The surface that the nanobody covers on its target, an alanine--tRNA ligase sequence from Candidatus Bathyarchaeota, is the face of a β-sheet and the loops at its edge. It combines exposed hydrophobic side chains, polar amides, lysines and a glycine-rich stretch where the backbone itself forms the surface. All structures and effects described here come from computation, and none has been measured.

The target sequence is: MIQTANEAIKQNESTVTIFFGSNKKIANIVVMAGNTAVKKGVNAVEIVKKVAPIIGGGGGGKINFAQGGGPKPQNLQEAIRKAKELIKIQLEK

The starting nanobody, which is the initial lead, is: QVQLVESGGGLVQAEGSLRLSCLVSGDAFGYAELGWYRQAPGKQREFVARIFVIGYTDYADSVRGRFTISKDNSKKTLYLQMGSLQPEDTAVYYCRLHLYGTYWGQGTQVTVSS

Computed backbone of the complex, before any changes:
């Protein structure tokens, strides 16, 4: 069974969405950036590569879309918090 | 502990159609990137199509418009619907699951005759 949720960060007509989910054994995180957010400096693959190790794994993708996962679902909320922090930094330049 | 088993390959005439299936065991199906790759004799394995957890799909240019990737989460099965097949599509087709590690199936042969 897939358990997923999402949170959107909107700032000055820029949208970045984090999708995430977990079960007892694994977690994943997906970062998706709208075109305006990318123009302002958001880089989804950079964010995923920095936060996926928090859940014990790795990830990859493109500047506007990236996915990661790992075997430490207990750390998912920490990874999400860090991703939000990084997105806000990137949106502020 | 992830196993992938492809099926649905075979011999088909040019311009024909074929649907490949990949049954995935284990807990990662709903959390992973899933995809199809292919390898013709003497060539490197090449990307064909992939589907991300949130449903976005990506295709190699050579198959865009002719192939459709999809999945059925309840059956833990990945599909590749192949249409307008040409002899250059002849290859062993492999199912791939990627999350933080990569898993491959054993492959299924697709042969397109002219």
């Amino acid at each position: 069974m897939i358990q997923t949720a999402n949170e959107a960060i909107k700032q000055n007509e820029s949208t970045v969405t984090i999708f995430f989910g977990s079960n007892k054994k694994i977690a994943n995180i997906v970062v998706m950036a709208g075109n305006t957010a990318v123009k302002k400096g958001v880089n989804a693959v950079e964010i995923v590569k920095k936060v996926a190790p928090i859940i014990g794994g790795g990830g990859g993708g493109k500047i506007n879309f990236a996915q990661g996962g790992g075997p430490k679902p207990q750390n998912l909320q920490e990874a999400i918090r860090k991703a939000k922090e990084l997105i806000k930094i990137q949106l502020e330049k | 502990q992830v196993q992938l088993v492809e099926s649905g390959g075979g011999l088909v005439q040019a311009e024909g159609s074929l649907r490949l299936s990949c049954l995935v065991s284990g807990d990662a199906f709903g959390y992973a990137e899933l995809g199809w790759y292919r390898q013709a004799p003497g060539k490197q394995r090449e990307f064909v199509a992939r589907i991300f957890v949130i449903g976005y799909t990506d295709y190699a240019d050579s198959v865009r418009g002719r192939f459709t990737i999809s999945k059925d989460n309840s059956k833990k099965t990945l599909y590749l619907q192949m249409g307008s097949l040409q002899p250059e599509d002849t290859a062993v087709y492999y199912c791939r699951l990627h999350l933080y590690g990569t898993y491959w199936g054993q492959g299924t042969q697709v042969t397109v005759s002219s």

Residues are numbered sequentially along each chain, not by an antibody scheme.

A candidate bearing G to A at position 30, D to N at position 58 and Y to P at position 100 is predicted to fall far short of the current lead. In the lead, G30 and D58 only graze the target, while Y100 in CDR3 lies across target G57, G69, G70 and P71. Proline cannot offer that broad, flat face, but the candidate has no reliable pose, so the cause is uncertain.

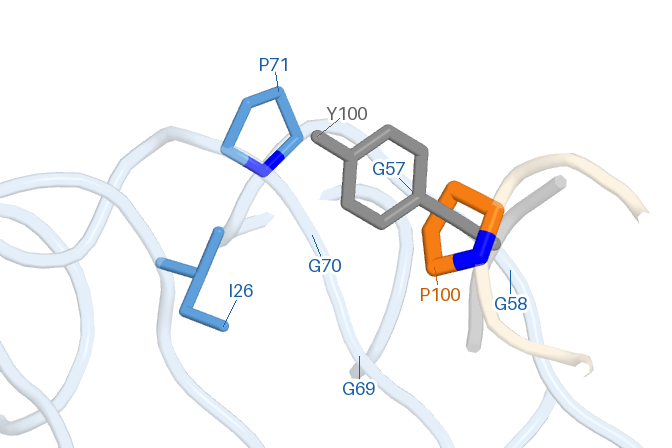
Y to P at position 100, overlaid on the lead's pose near target G57 and G69 to P71, with the old side chain gray, the new one orange and target residues blue. Dashes in these pictures mark polar contacts in a single prediction; some don't hold up in repeat predictions, and the text doesn't count them.

Should Y to P at position 31, I to T at position 54 and L to F at position 99 be adopted, the target is expected to be held far more weakly. These sites span all three CDRs. Binder Y31 sits among target I2, G21, S22, N23, I26 and N28; I54 meets target F19, M32 and F65; and L99 touches target I26 and G69. Proline restricts the backbone and threonine adds polarity, though no trustworthy complex shows whether either matters.

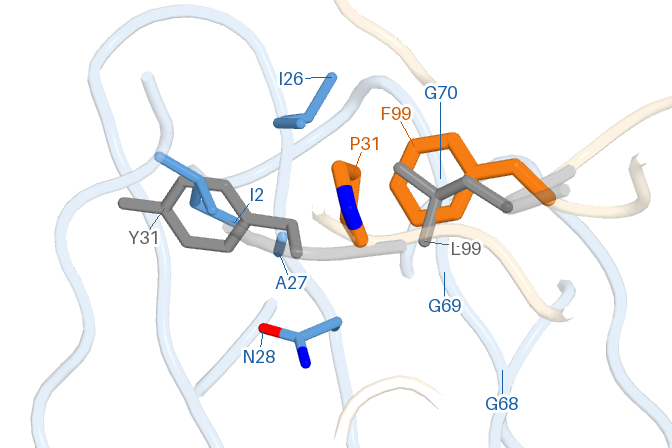
Y to P at position 31 and L to F at position 99, near target I2, I26, N28 and G69.

For F to W at position 52, the predicted outcome is essentially no change in affinity. Both rings rest against target F65, so the larger indole apparently preserves the aromatic contact without adding to it. The lead retains phenylalanine.

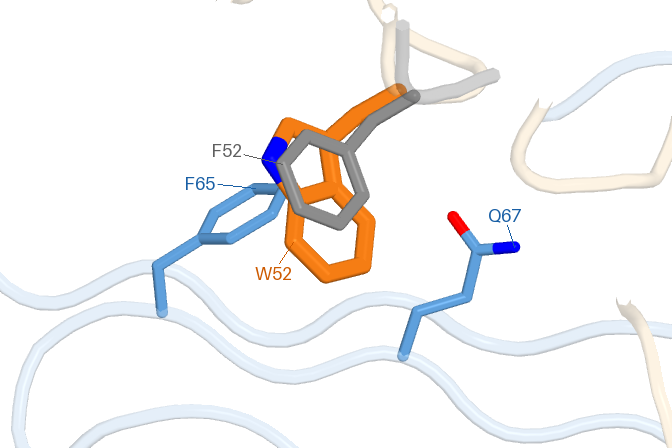
F to W at position 52, beside target F65 and Q67.

The binder bearing Y to Q at position 31 underperforms the current lead in the model. Glutamine stays against target S22 and I26 and hydrogen-bonds to N28 and, through its backbone, Q67. However, it gives up tyrosine's bonds to the backbone of target M1 and S22 and its packing with I2, G21 and N23. Despite new contacts from binder D27 and I54, a polar amide seems a poor filling for this partly hydrophobic site.

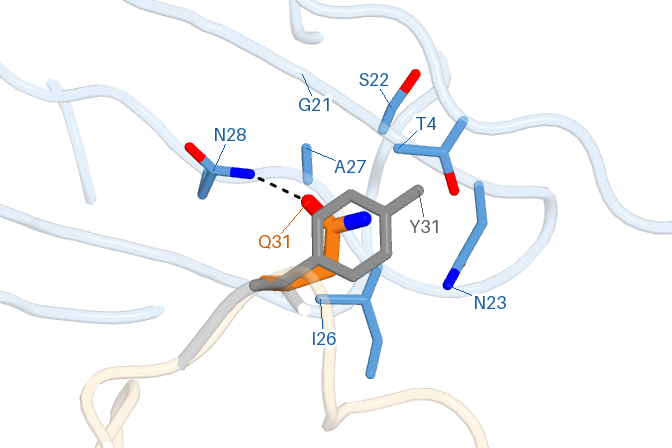
Y to Q at position 31, among target G21, S22, I26 and N28.

With F to V at position 52, I to W at position 54 and L to Q at position 99, the predicted hold on the target is far weaker. The set removes a ring from target F65, adds bulk near F19 and places an amide beside I26. Any of these could be costly, and the pose is too uncertain to distinguish them.

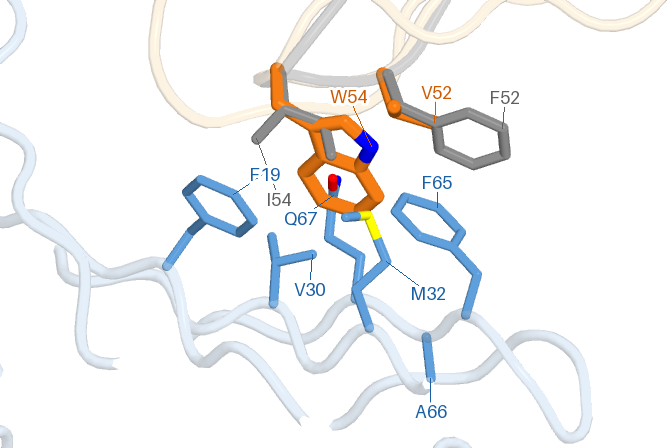
I to W at position 54 and F to V at position 52, overlaid on the lead's pose near target F19, M32 and F65.

For A to V at position 32, F to A at position 52 and Y to S at position 56, the prediction is a large loss of affinity. Binder A32 merely brushes target Q67, but F52 and Y56 both contact target F65, and Y56 also reaches M32. Removing both rings plausibly uncovers this hydrophobic patch, although no dependable structure confirms it.

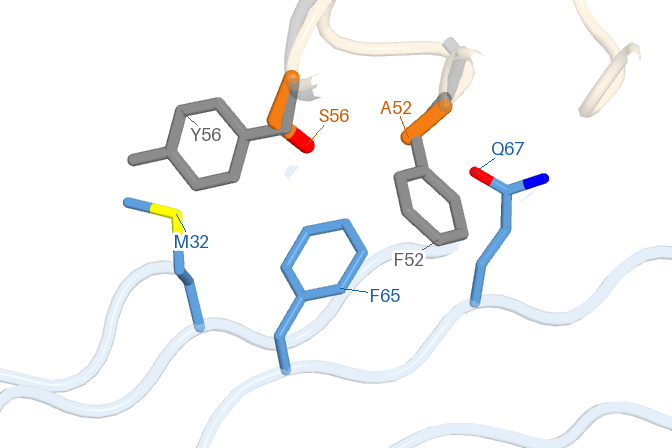
Y to S at position 56 and F to A at position 52, overlaid on the lead's pose near target M32, F65 and Q67.

The candidate carrying G to Y at position 30, R to H at position 50 and L to G at position 99 fares far worse than the current lead in the calculation, and is not convincingly docked. Replacing binder R50 should ease repulsion from target K62. Any such benefit may be outweighed by new bulk near target I2 or the loss of leucine against I26.

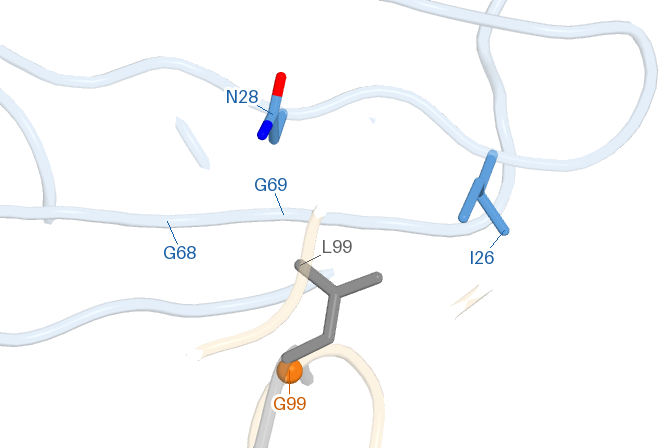
L to G at position 99, overlaid on the lead's pose near target I26 and G69.

Should V to Q at position 53, Y to W at position 56 and L to Y at position 99 be adopted, much weaker binding is expected. All three enlarge side chains, which in the lead lie near target N28 and Q67, M32 and F65, and I26 and G69, respectively. Crowding is possible, but without a credible pose it remains conjecture.

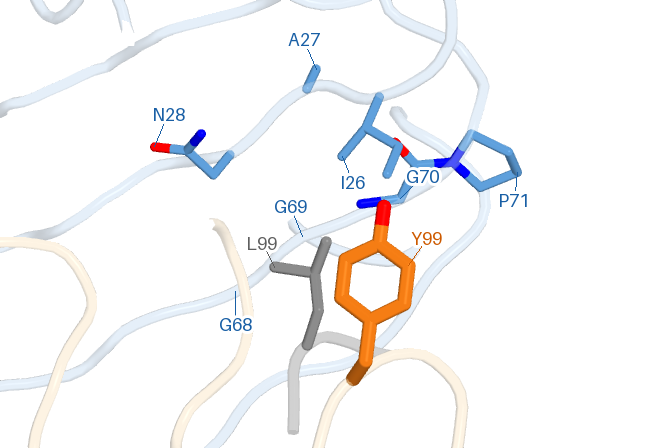
L to Y at position 99, near target I26, N28 and G68 to P71.

For D to K at position 27, Y to W at position 31 and Y to F at position 100, affinity is predicted to drop sharply. Binder D27 forms a salt bridge with target K25, which lysine would turn into a meeting of like charges. Both tyrosine hydroxyls also disappear, and the unresolved binding mode leaves these effects entangled.

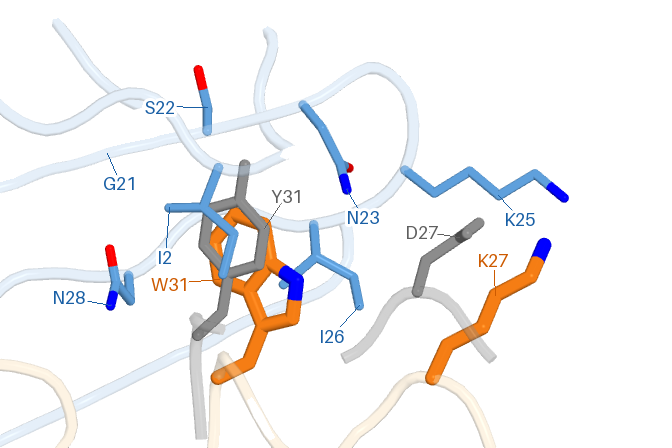
Y to W at position 31 and D to K at position 27, near target I2, K25, I26 and N28.

The binder bearing I to M at position 54, Y to Q at position 56 and Y to F at position 100 is computed to trail the current lead by a wide margin. Two flexible chains replace the branched and aromatic groups over target M32 and F65, which might loosen the fit. No reliable placement emerges to explain the result.

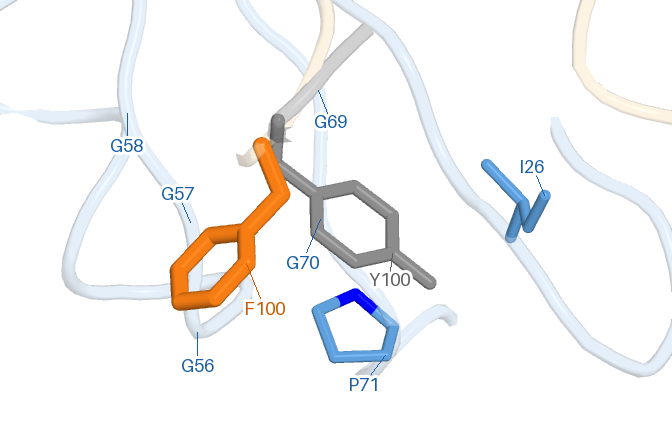
Y to F at position 100, near target G57 and G69 to P71.

If F to W at position 52, I to V at position 54 and Y to I at position 100 are combined, the modelled grip is far weaker and the pose doubtful. Because tryptophan alone is tolerated, suspicion falls on the shorter side chain near target F19 or the missing ring over the target's glycines.

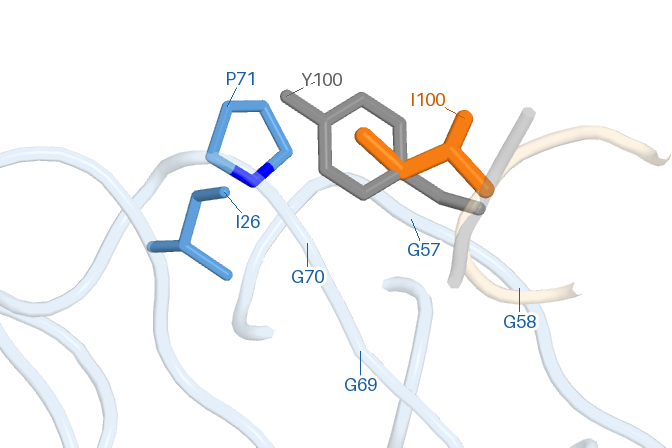
Y to I at position 100, near target I26, G57 and G69 to P71.

For Y to F at position 31, V to I at position 53 and L to P at position 99, a large loss of affinity is predicted. Phenylalanine lacks the hydroxyl that can bond to the target backbone, isoleucine adds carbon beside polar target N28 and Q67, and proline constrains CDR3. The model finds no secure arrangement that would single one out.

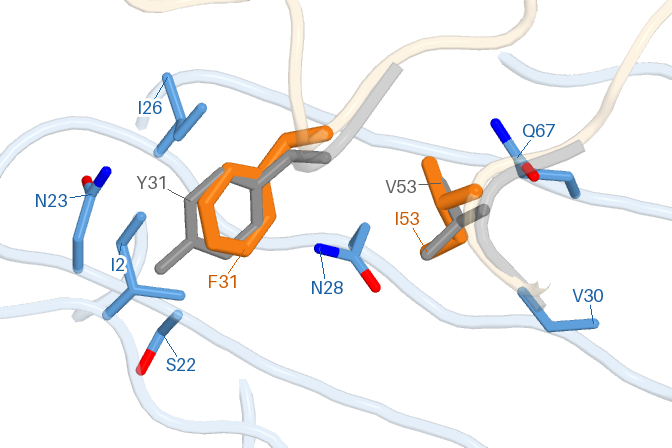
Y to F at position 31 and V to I at position 53, near target S22, I26, N28 and Q67.

The binder bearing V to S at position 53 is predicted to outperform the current lead. Valine scarcely reaches target N28 and Q67, whereas serine hydrogen-bonds to both and adds a backbone bond to Q67. The backbone of binder Y31 also gains a bond to Q67. A small hydroxyl evidently suits these two amides, and this candidate becomes the current lead.

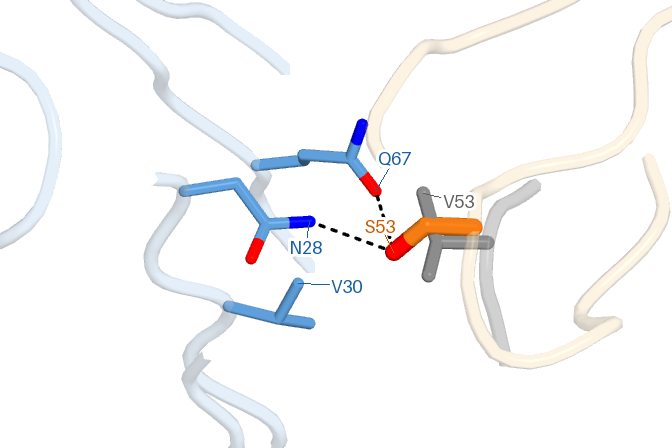
V to S at position 53, beside target N28, V30 and Q67.

Should G to H at position 30, Y to L at position 31 and F to W at position 52 be added, the target is expected to be held more tightly. Histidine settles against target I2, which glycine only skims. Leucine loses the bond to target S22 and the contact with N23, but keeps the remaining packing and the backbone bonds to N28 and Q67, suggesting that nonpolar filling can stand in for the ring. Tryptophan meets target F65 and Q67 as phenylalanine does, and binder D27 gains a backbone bond to target N23. The credit cannot be divided, and all three mutations join S53 in the lead.

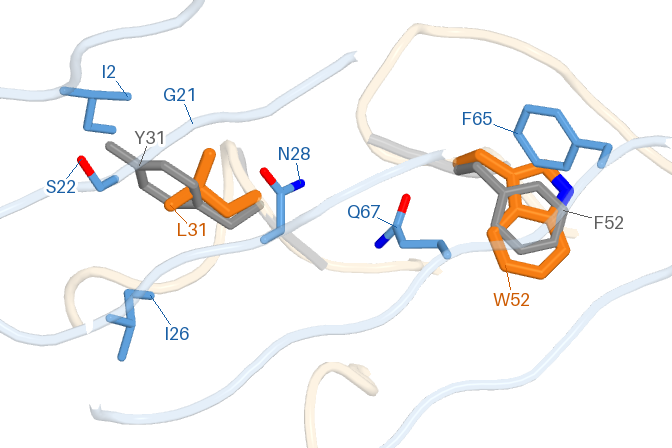
Y to L at position 31 and F to W at position 52, near target I2, I26, N28, F65 and Q67.

For L to F at position 99, the predicted outcome is a loss of affinity. The ring extends leucine's contacts with target I26 and G69 to A27, N28 and G70. Yet binder D27 loses its bond to target N23, and L31 its contact with target S22. The added bulk may displace CDR1, and leucine stays.

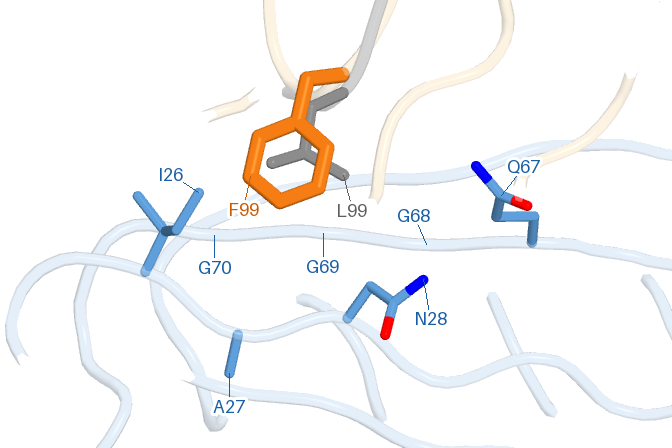
L to F at position 99, among target I26 to N28 and G68 to G70.

The binder bearing I to F at position 54 underperforms the current lead in the prediction. Both residues touch target F19, V30 and F65, but with phenylalanine, target Q67 loses its hydrogen bonds to binder S53 and the L31 backbone. The ring probably shifts its neighbors, and closer contact between binder D27 and target K25 does not compensate. Isoleucine is retained.

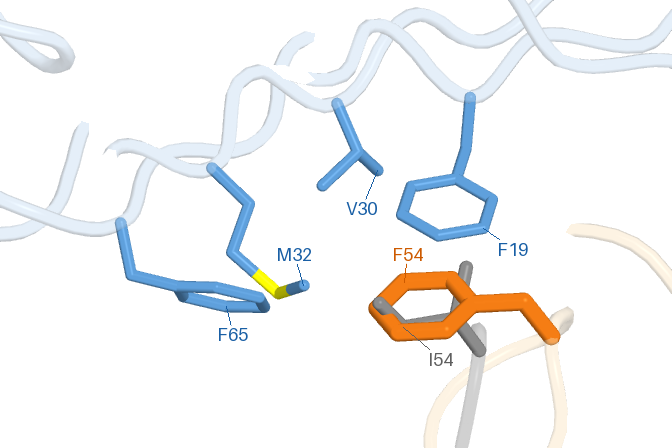
I to F at position 54, against target F19, V30, M32 and F65.

The best design therefore carries H30, L31, W52 and S53. It is predicted to be far better than the start, with moderate confidence in its interface.

Its sequence is: QVQLVESGGGLVQAEGSLRLSCLVSGDAFHLAELGWYRQAPGKQREFVARIWSIGYTDYADSVRGRFTISKDNSKKTLYLQMGSLQPEDTAVYYCRLHLYGTYWGQGTQVTVSS

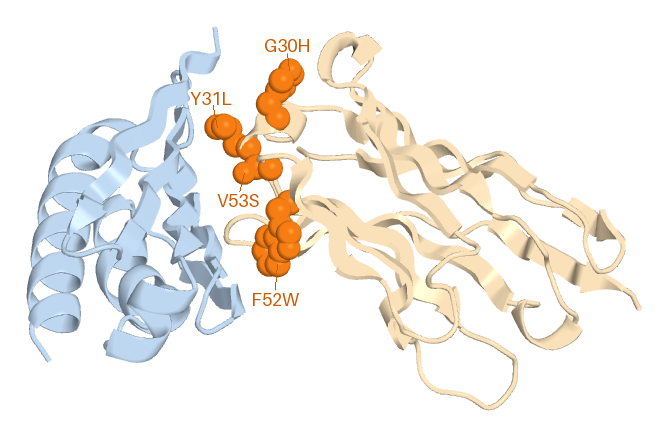
The final complex, with the target pale blue, the binder pale orange and the side chains that differ from the start as orange spheres.

On this target, the predictions favor a small polar group between hydrophobic contacts. The clearest preference is for serine at binder position 53, bonding to target N28 and Q67. Position 31 suits a largely nonpolar side chain against target I2 and I26, with leucine succeeding in the company of H30 and W52. Either phenylalanine or tryptophan serves at position 52 against target F65, while the aliphatic I54 and L99 fit beside target F19 and I26. The best design also keeps Y56 on target F65, Y100 over the glycine-rich stretch, and D27 and D58 paired with target K25 and K62, although none of these is tested alone. The predictions disfavor glutamine at position 31 and phenylalanine at positions 54 and 99, where a larger side chain appears to cost hydrogen bonds elsewhere.